Target, a DNA-binding XRE family transcriptional regulator from Bacilli (possibly just one domain of it): MATLKIKDSNQIYRDLSLNGYSLKSLSKKVDVTEQYLSSVFKGKRSPSPLLAKRISSELNKEIRDYFFAEESCKS

Starting binder, a nanobody numbered sequentially along its chain: QVQLVESGGGSVQPGGSLRLSCVVSGYTSSIRFMGWFRQVPGKGLEWVSGINLRRGSTYYADSVKGRFTISQDNAKNTVYLQMNSLKPEDTAMYYCAADTYDYDYDDIEHYWGKGTQVTVSS

A model of the two together, with the target as the first chain:
């Protein structure tokens, strides 16, 4: 069973700023609360694949640039 | 219990069209986002398209832009993927995905359908 986890919290916060987002403005773009998005970026919550894609796309990146699958189940 | 049921898959020749449907049934709290992923045997899941059901915003992978259209029927809790100008590389098992959002618990639950096969062959 695989869940998505943030690779590097510092990286994604830097990328927010470089793309002109605050945590608040990005949370509105991806339609979740600021608190939920903060929890995802700090590794406290796993985003759904759909949320992970929306986050990555807003930052002009791919899911694998910010998230990894935590879990070794390949079958 | 929330269930996603895909339908509309099948075999078509290149250049053909198919319309996939994804119906959400069972007890649901609040579906916010839906989308489609696909998988070719031996490869990982590839995101295809998504829709924000509240805002109506639609999103597409570069490989399908201009050919696929995602839409919704709010009255039926159904999302459609119209696939035009199909190519052999579009051959895959297509999975519907849905996210709920519970403001009281500030939590997202995600759900998958069982998939519907699309085959594009000359």
């Amino acid at each position: 069973m695989a869940t998505l986890k943030i690779k590097d919290s510092n990286q994604i916060y830097r990328d927010l700023s470089l793309n002109g987002y605050s945590l608040k403005s990005l949370s509105k773009k991806v339609d979740v609360t600021e608190q939920y998005l903060s929890s995802v970026f700090k590794g406290k919550r796993s985003p759904s694949p759909l949320l992970a894609k929306r986050i990555s796309s807003e930052l002009n990146k791919e899911i694998r640039d910010y998230f990894f699958a935590e879990e070794s189940c390949k079958s | 219990q929330v269930q996603l049921v895909e339908s509309g898959g099948g075999s078509v020749q290149p250049g053909g069209s198919l319309r996939l449907s994804c119906v959400v049934s069972g007890y649901t709290s609040s579906i916010r986002f839906m989308g489609w992923f696909r998988q070719v045997p031996g490869k990982g899941l590839e995101w295809v398209s998504g829709i924000n059901l509240r805002r109506g915003s639609t999103y597409y992978a570069d490989s399908v832009k201009g050919r696929f259209t995602i839409s919704q029927d709010n009255a039926k809790n159904t999302v459609y993927l119209q696939m035009n100008s199909l190519k052999p590389e579009d051959t895959a098992m297509y999975y519907c995905a849905a996210d709920t959002y519970d403001y009281d618990y500030d939590d997202i639950e995600h759900y998958w359908g069982k998939g519907t096969q699309v085959t594009v062959s000359s």

The site spans several of the target's helices and loops. On one side lie its Asp31, Val32, Thr33, Gln35 and Tyr36, along with Arg45. On the other, its Ser48 leads into a helix where nonpolar Pro49, Leu50 and Leu51 precede positively charged Lys53 and Arg54.

All structures here are computer models, and every effect on binding is predicted from them rather than measured. Each round edits the nanobody and compares the result with the reference, the best design so far.

Round 1. What happens with Asn52 to Arg, Tyr103 to Phe and Asp106 to Gly? Asn52, in CDR2, hydrogen-bonds to target Asp31. In CDR3, Tyr103 grazes target Thr33, while Asp106 hydrogen-bonds to target Thr33 and, through backbone, Arg45, and rests against Tyr36.

Prediction: The variant ranks lower, and its position on the target is uncertain. Glycine has no side chain to replace Asp106's, which may contribute.

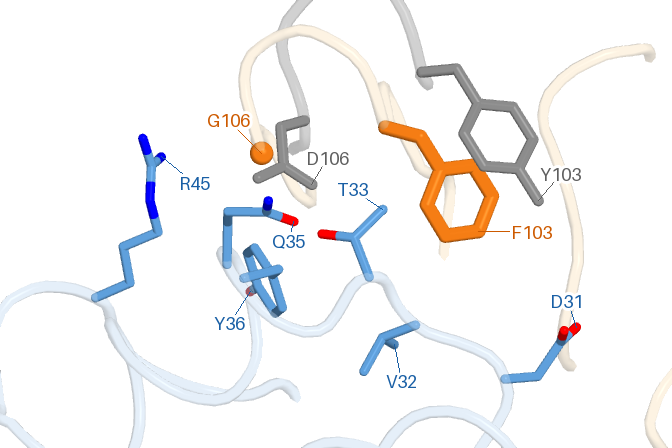
Asp106 to Gly and Tyr103 to Phe near target Thr33, Tyr36 and Arg45, with old side chains gray, new ones orange and target residues blue. The close-ups each come from a single predicted structure, whose polar contacts are dashed; only those that persist from model to model count as bonds in the text.

Round 2. How about Met34 to Leu, Asn52 to His and Asp106 to Met? Met34, in CDR1, only brushes target Leu50; the other two hydrogen-bond to target Asp31 and Thr33, respectively.

Prediction: These edits are predicted to diminish binding. No reliable arrangement emerges, though methionine seems a poor substitute for a short hydrogen-bonding side chain.

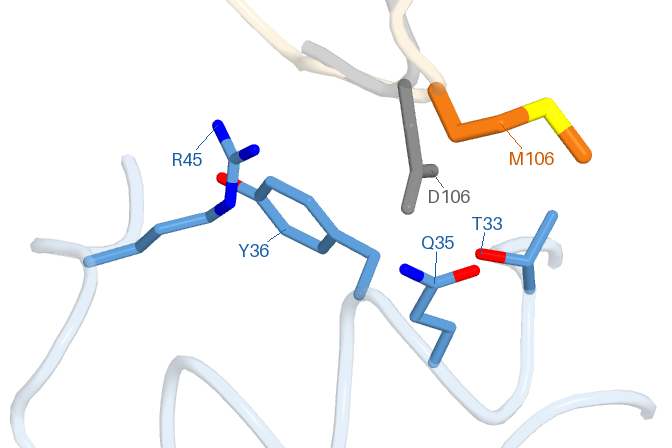
Asp106 to Met beside target Thr33, Gln35, Tyr36 and Arg45.

Round 3. What do Phe33 to Val, Tyr101 to Gln and Asp106 to Leu do? Phe33, in CDR1, lies against target Asp31 and Arg54. Tyr101, in CDR3, shares target Thr33 with Asp106 as a hydrogen-bond partner.

Prediction: The design ranks lower, with no dependable placement. Removing two aromatic rings and a carboxylate may cost both surface contact and polar anchoring.

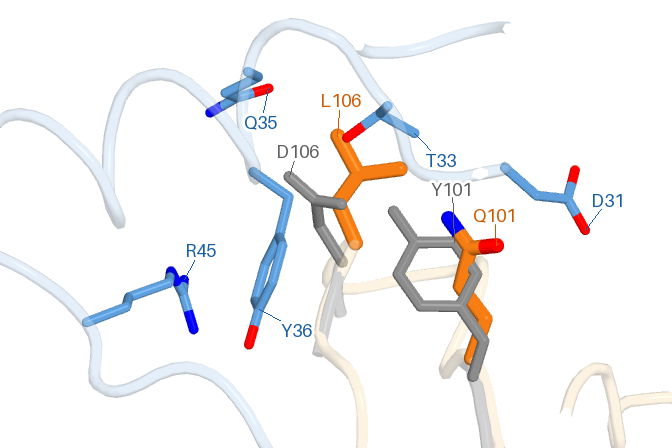
Asp106 to Leu and Tyr101 to Gln near target Asp31, Thr33 and Tyr36.

Round 4. Where do Tyr103 to Leu, Asp106 to Asn and Asp107 to Asn lead? The first two meet target Thr33, and Asp107, also in CDR3, forms a salt bridge with target Arg45.

Prediction: The ranking is essentially unchanged, so the starting design remains the reference. Asn106 preserves the hydrogen bonds, Leu103 still grazes the target, and Asn107 gives up the salt bridge. Binder Tyr101 gains contact with target Val32. Either these charges are dispensable or the effects offset one another.

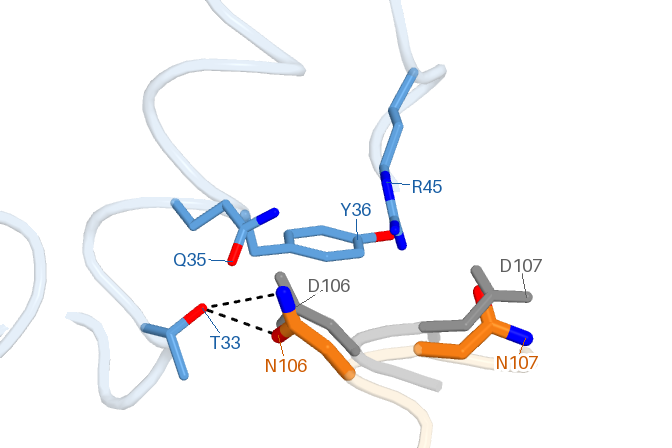
Asp106 to Asn and Asp107 to Asn near target Thr33, Tyr36 and Arg45.

Round 5. What follows from Asp99 to Gly and His110 to Ser? Both sit in CDR3. Asp99 hydrogen-bonds to target Ser48 and touches Leu50, while His110 leans on target Ser48 and Pro49.

Prediction: The pair is predicted to diminish binding sharply. The model cannot place the binder with confidence; shrinking both residues plausibly removes support at the start of the target helix.

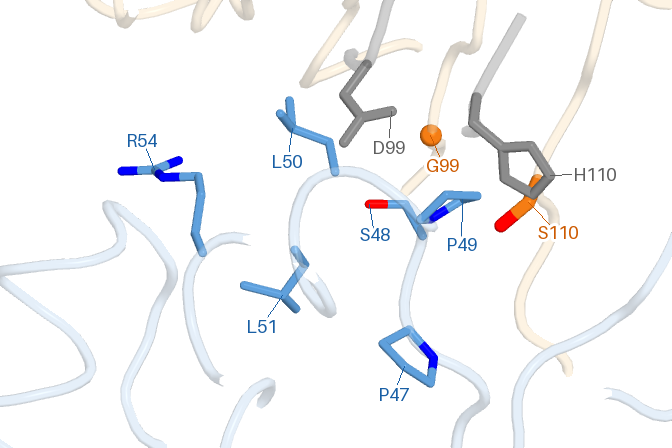
Asp99 to Gly and His110 to Ser around target Ser48, Pro49 and Leu50.

Round 6. How do Gly35 to Asn, Arg54 to Asp and Asp99 to Gln fare? Gly35, in CDR1, skims target Leu50. The binder's Arg54, in CDR2, forms a salt bridge with target Asp31, and Asp99 bonds to target Ser48.

Prediction: This variant ranks far lower, and its docking is unresolved. The charge reversal could repel target Asp31, while the larger residues at 35 and 99 could crowd target Leu50.

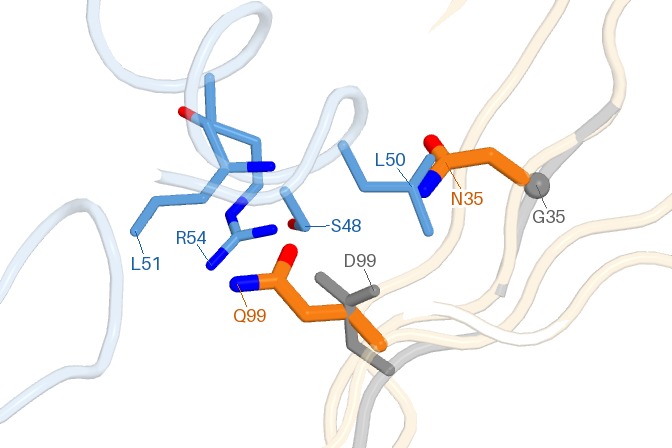
Asp99 to Gln and Gly35 to Asn, laid onto the reference's pose, near target Ser48, Leu50 and Arg54.

Round 7. What about Met34 to Leu, Arg55 to Tyr and Asp106 to Glu? Met34 and CDR2's Arg55 make glancing contact with target Leu50 and Asp31, respectively. Asp106 bonds to target Thr33.

Prediction: Modelled binding diminishes, leaving no trustworthy contacts to inspect. Glutamate keeps the charge at 106, but its extra length may misplace the carboxylate.

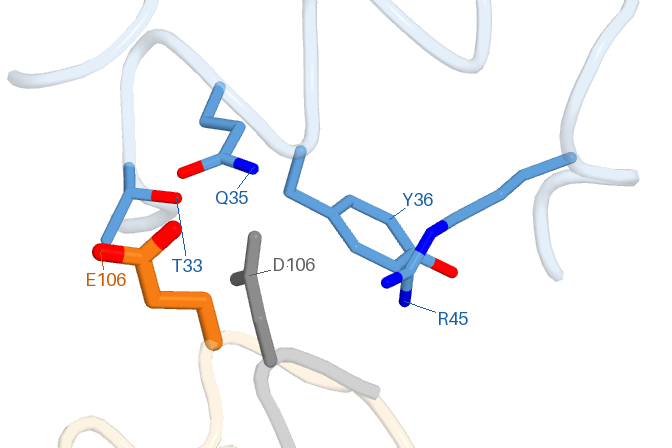
Asp106 to Glu beside target Thr33, Gln35, Tyr36 and Arg45.

Round 8. What comes of Ala97 to Ser, Tyr103 to Ile and Asp106 to Pro? Ala97, at the base of CDR3, nestles against target Leu50, and the other two meet target Thr33.

Prediction: The combination ranks lower, without a settled binding mode. Proline restricts the backbone and lacks its NH donor, and serine puts a polar group beside a leucine; either could matter.

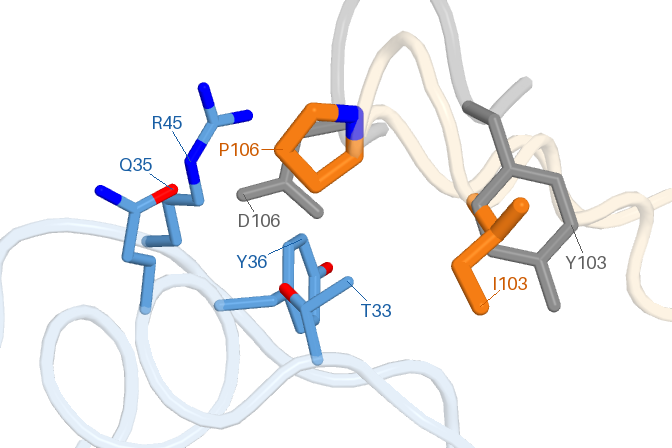
Asp106 to Pro and Tyr103 to Ile near target Thr33, Tyr36 and Arg45.

Round 9. What is the effect of Phe33 to Arg and Asp99 to Ile? Phe33 covers parts of target Asp31 and Arg54, while Asp99 hydrogen-bonds to target Ser48.

Prediction: A large drop in binding is expected, and the complex is poorly defined. Isoleucine's side chain cannot make that hydrogen bond, and the new arginine may be repelled by target Arg54.

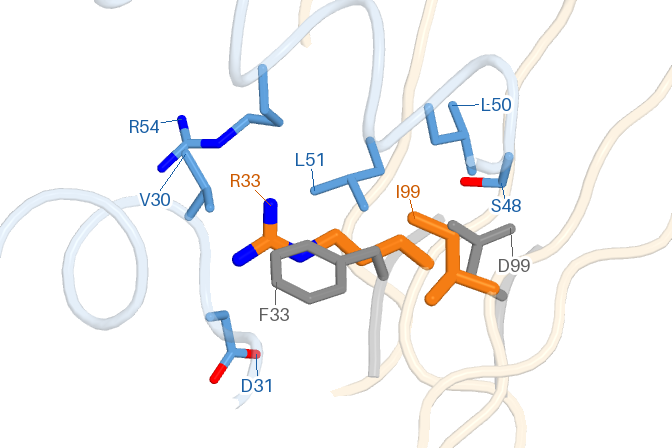
Asp99 to Ile and Phe33 to Arg near target Asp31, Ser48, Leu50 and Arg54.

Round 10. What happens with Tyr59 to Leu, Tyr101 to Phe and Ile108 to Leu? Tyr59, in CDR2, has no consistent target contact. Tyr101 hydrogen-bonds to target Thr33, and Ile108, in CDR3, rests on target Tyr36.

Prediction: The edits are predicted to boost binding, and all three enter the reference. Phe101 loses the hydrogen bond but spreads across target Val32, Thr33 and Tyr36. Leu108 additionally reaches target Leu51, while Leu59 still has no regular partner. Binder Tyr103 gains a hydrogen bond to target Asp31's backbone. Broader nonpolar contact is a likely reason, though no edit is isolated.

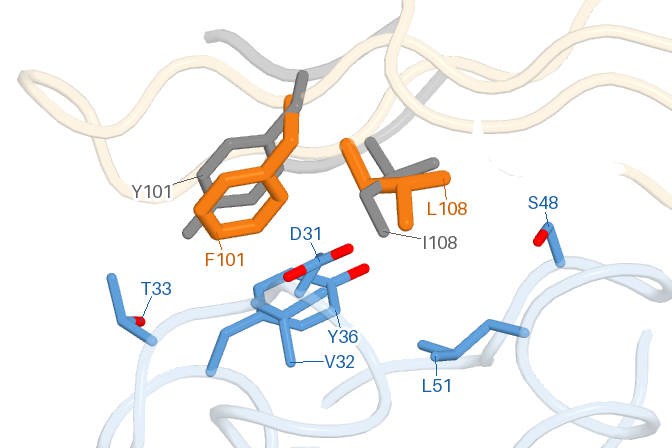
Ile108 to Leu and Tyr101 to Phe among target Val32, Thr33, Tyr36 and Leu51.

Round 11. How about Arg32 to Phe, Phe33 to Tyr and Asp106 to Asn? Arg32, in CDR1, initially paired with target Asp31 but has no stable contact in the current reference. Phe33 touches target Asp31 and Arg54, and Asp106 meets target Thr33 and Tyr36.

Prediction: The variant ranks higher and becomes the reference. Phe32 lies against target Asp31 and Arg54, and Tyr33 keeps the latter contact. Asn106, whose amide can both donate and accept, hydrogen-bonds to target Thr33 and Gln35. The added ring contact and extra bond may both help.

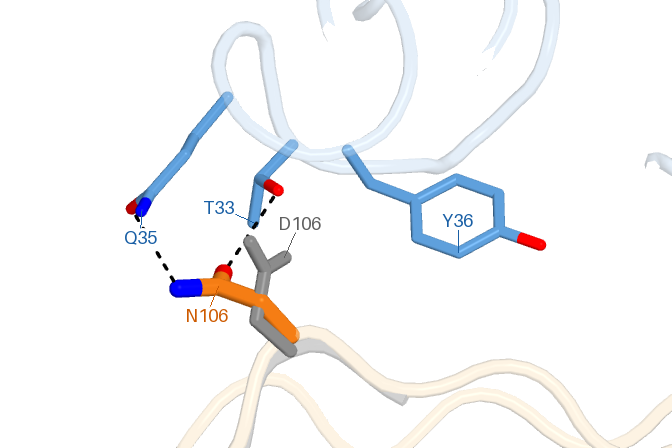
Asp106 to Asn beside target Thr33, Gln35 and Tyr36.

Round 12. What do Tyr33 to Phe, Arg55 to Lys and Phe101 to Tyr do? Tyr33 leans on target Arg54. Arg55 now forms a salt bridge with target Asp31 and bonds to target Lys28's backbone. Phe101 covers target Val32, Thr33 and Tyr36.

Prediction: Binding is expected to diminish. Phe33 adds contact with target Leu50, and Tyr101 regains hydrogen bonding to target Thr33. Lys55 keeps the salt bridge but loses the backbone bond. That loss, or the cost of stripping water from the tyrosine hydroxyl, might matter, but the contacts give no clear explanation.

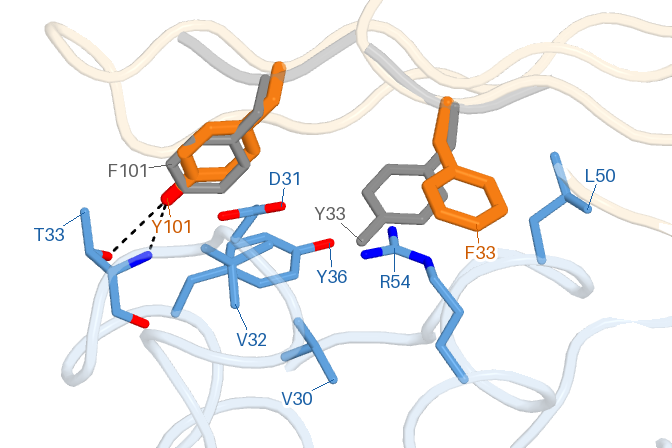
Phe101 to Tyr and Tyr33 to Phe near target Val32, Thr33, Tyr36, Leu50 and Arg54.

Round 13. Where do Asp99 to Tyr and Asn106 to Leu lead? Besides meeting target Ser48 and Leu50, Asp99 now forms a salt bridge with target Arg54. Asn106 bonds to target Thr33 and Gln35.

Prediction: The design ranks much lower and finds no convincing position. Replacing two compact polar residues with bulkier, greasier ones probably disrupts both anchoring points.

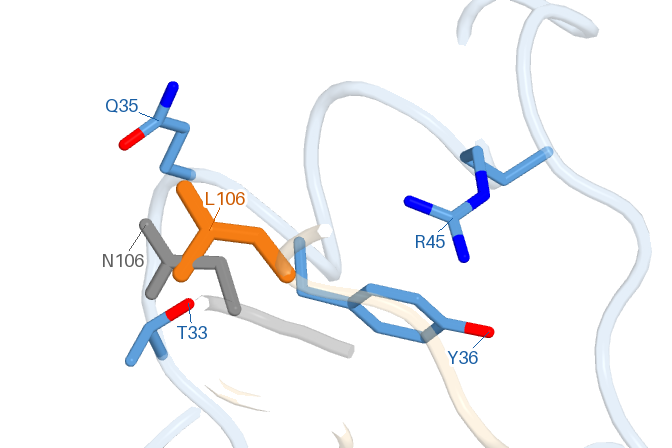
Asn106 to Leu, laid onto the reference's pose, near target Thr33, Gln35 and Tyr36.

Round 14. What follows from Tyr33 to Asp, Phe101 to Asn and Asn106 to Gln? Tyr33 touches target Arg54, Phe101 spans target Val32, Thr33 and Tyr36, and Asn106 bonds to target Thr33 and Gln35.

Prediction: Computed binding falls steeply. Salt bridges appear from Asp33 to target Arg54 and from binder Arg54 to target Asp31. However, Asn101 merely grazes target Asp31, and Gln106 holds only target Gln35. Binder Tyr103 loses its grip, and Leu108 leaves target Leu51. The new charge pairs apparently cannot compensate for a loosened CDR3.

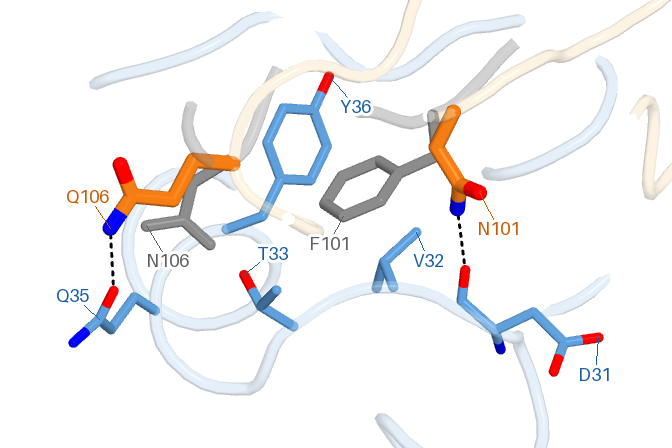
Asn106 to Gln and Phe101 to Asn near target Asp31, Val32, Thr33, Gln35 and Tyr36.

Round 15. How do Tyr33 to Leu and Asn52 to Leu fare? Tyr33 rests on target Arg54, and Asn52 hydrogen-bonds to target Asp31.

Prediction: Together they are predicted to boost binding, and both join the reference. Leu33 settles against target Leu50 and Leu51, and Leu52 against target Val30 and Arg54. Binder Phe32 gains target Val32, and binder Ser57 hydrogen-bonds to target Arg54. Burying this nonpolar surface seems worth more than the lost bond.

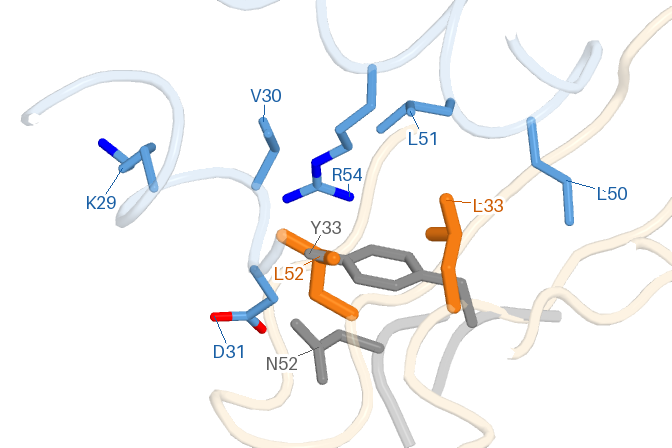
Tyr33 to Leu and Asn52 to Leu among target Val30, Asp31, Leu50, Leu51 and Arg54.

Round 16. What comes of Phe32 to Gly, Phe101 to Met and Leu108 to Tyr? Phe32 lies on target Asp31 and Val32, Phe101 on target Val32, Thr33 and Tyr36, and Leu108 on target Tyr36 and Leu51.

Prediction: The variant ranks lower. Gly32 hardly reaches the target, and Met101 misses target Tyr36, although Tyr108 adds target Val32. Binder Asn106 shifts toward target Tyr36, losing its bonds to target Gln35 and Arg45. One new ring probably does not make up for the two removed.

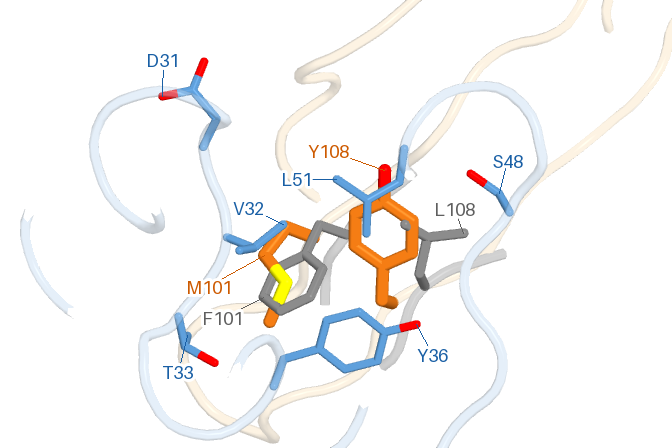
Phe101 to Met and Leu108 to Tyr near target Val32, Thr33, Tyr36 and Leu51.

Round 17. What about Phe32 to Arg, Leu52 to Asn and Asn106 to Asp, all returns to starting residues? Phe32 touches target Asp31 and Val32, and Leu52 target Val30 and Arg54. Asn106 bonds to target Thr33, Gln35 and Arg45.

Prediction: These reversions are predicted to diminish binding greatly. Arg32 bonds to the backbone of target Val30 and Asp31, Asn52 again bonds to target Asp31, and Asp106 loses target Gln35. Exposed hydrogen bonds compete with water, so they may be poor compensation for the lost nonpolar contact.

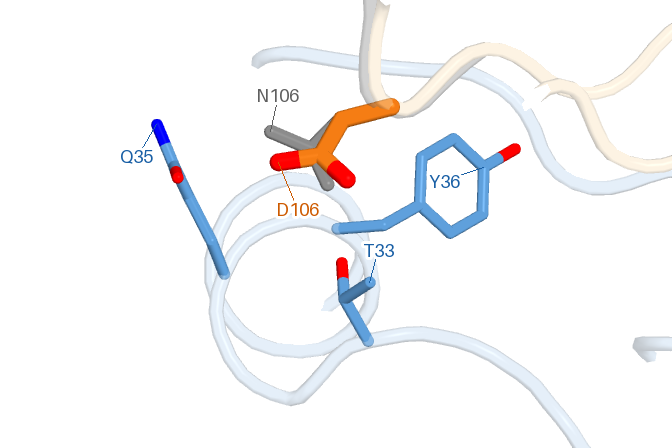
Asn106 to Asp beside target Thr33, Gln35 and Tyr36.

Round 18. What happens with Leu52 to Gly, Leu59 to Ile and Phe101 to Leu? Both leucines now touch target Arg54, with Leu52 also reaching target Val30. Phe101 covers target Val32, Thr33 and Tyr36.

Prediction: The design ranks far lower. Ile59 keeps its contact, but Gly52 only skims target Arg54, and Leu101 retains just target Val32. Binder Asn106 also sits less snugly against target Thr33. The smaller residues likely leave gaps in both patches.

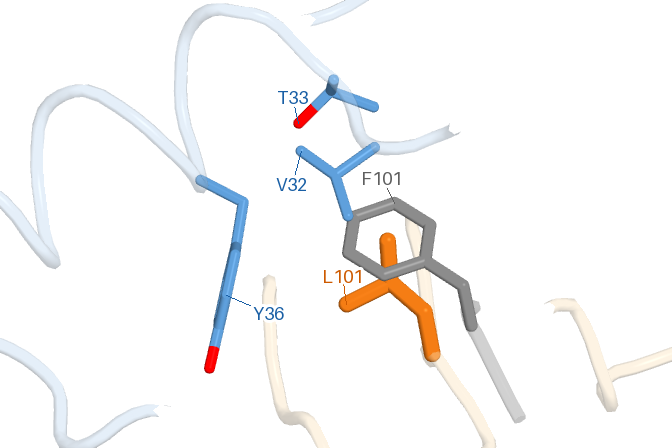
Phe101 to Leu beside target Val32, Thr33 and Tyr36.

The best design overall comes from round 15 and carries the edits of rounds 10 and 11 beneath its own. It ranks far higher than the start, with moderate confidence in its modelled interface.

Final sequence: QVQLVESGGGSVQPGGSLRLSCVVSGYTSSIFLMGWFRQVPGKGLEWVSGILLRRGSTLYADSVKGRFTISQDNAKNTVYLQMNSLKPEDTAMYYCAADTFDYDYNDLEHYWGKGTQVTVSS

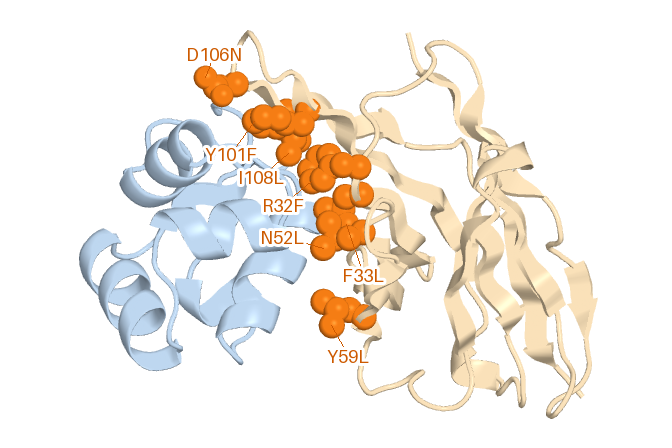
The final complex, with the target pale blue, the binder pale orange and side chains that differ from the start as orange spheres.

So what does this target want? Every round combined edits, so individual preferences remain inferences. The predictions favor well-fitted nonpolar side chains: Phe101 across target Val32, Thr33 and Tyr36, Phe32 over target Asp31 and Val32, Leu108 between target Tyr36 and Leu51, Leu33 against target Leu50 and Leu51, and Leu52 against target Val30 and Arg54. The binder's unedited Phe37, Trp47 and Ala97 add contact along the target helix from Pro49 to Lys53.

They also favor short polar anchors. Binder Asp99 holds target Ser48, and every variant replacing it ranks far lower. At binder position 106, facing target Thr33 and Gln35, asparagine appears best suited, and every variant with anything but asparagine or aspartate ranks lower.

The predictions argue against lengthening or removing these anchors, shrinking the side chains at binder positions 32, 52 and 101, and trading close nonpolar contact for extra salt bridges or hydrogen bonds.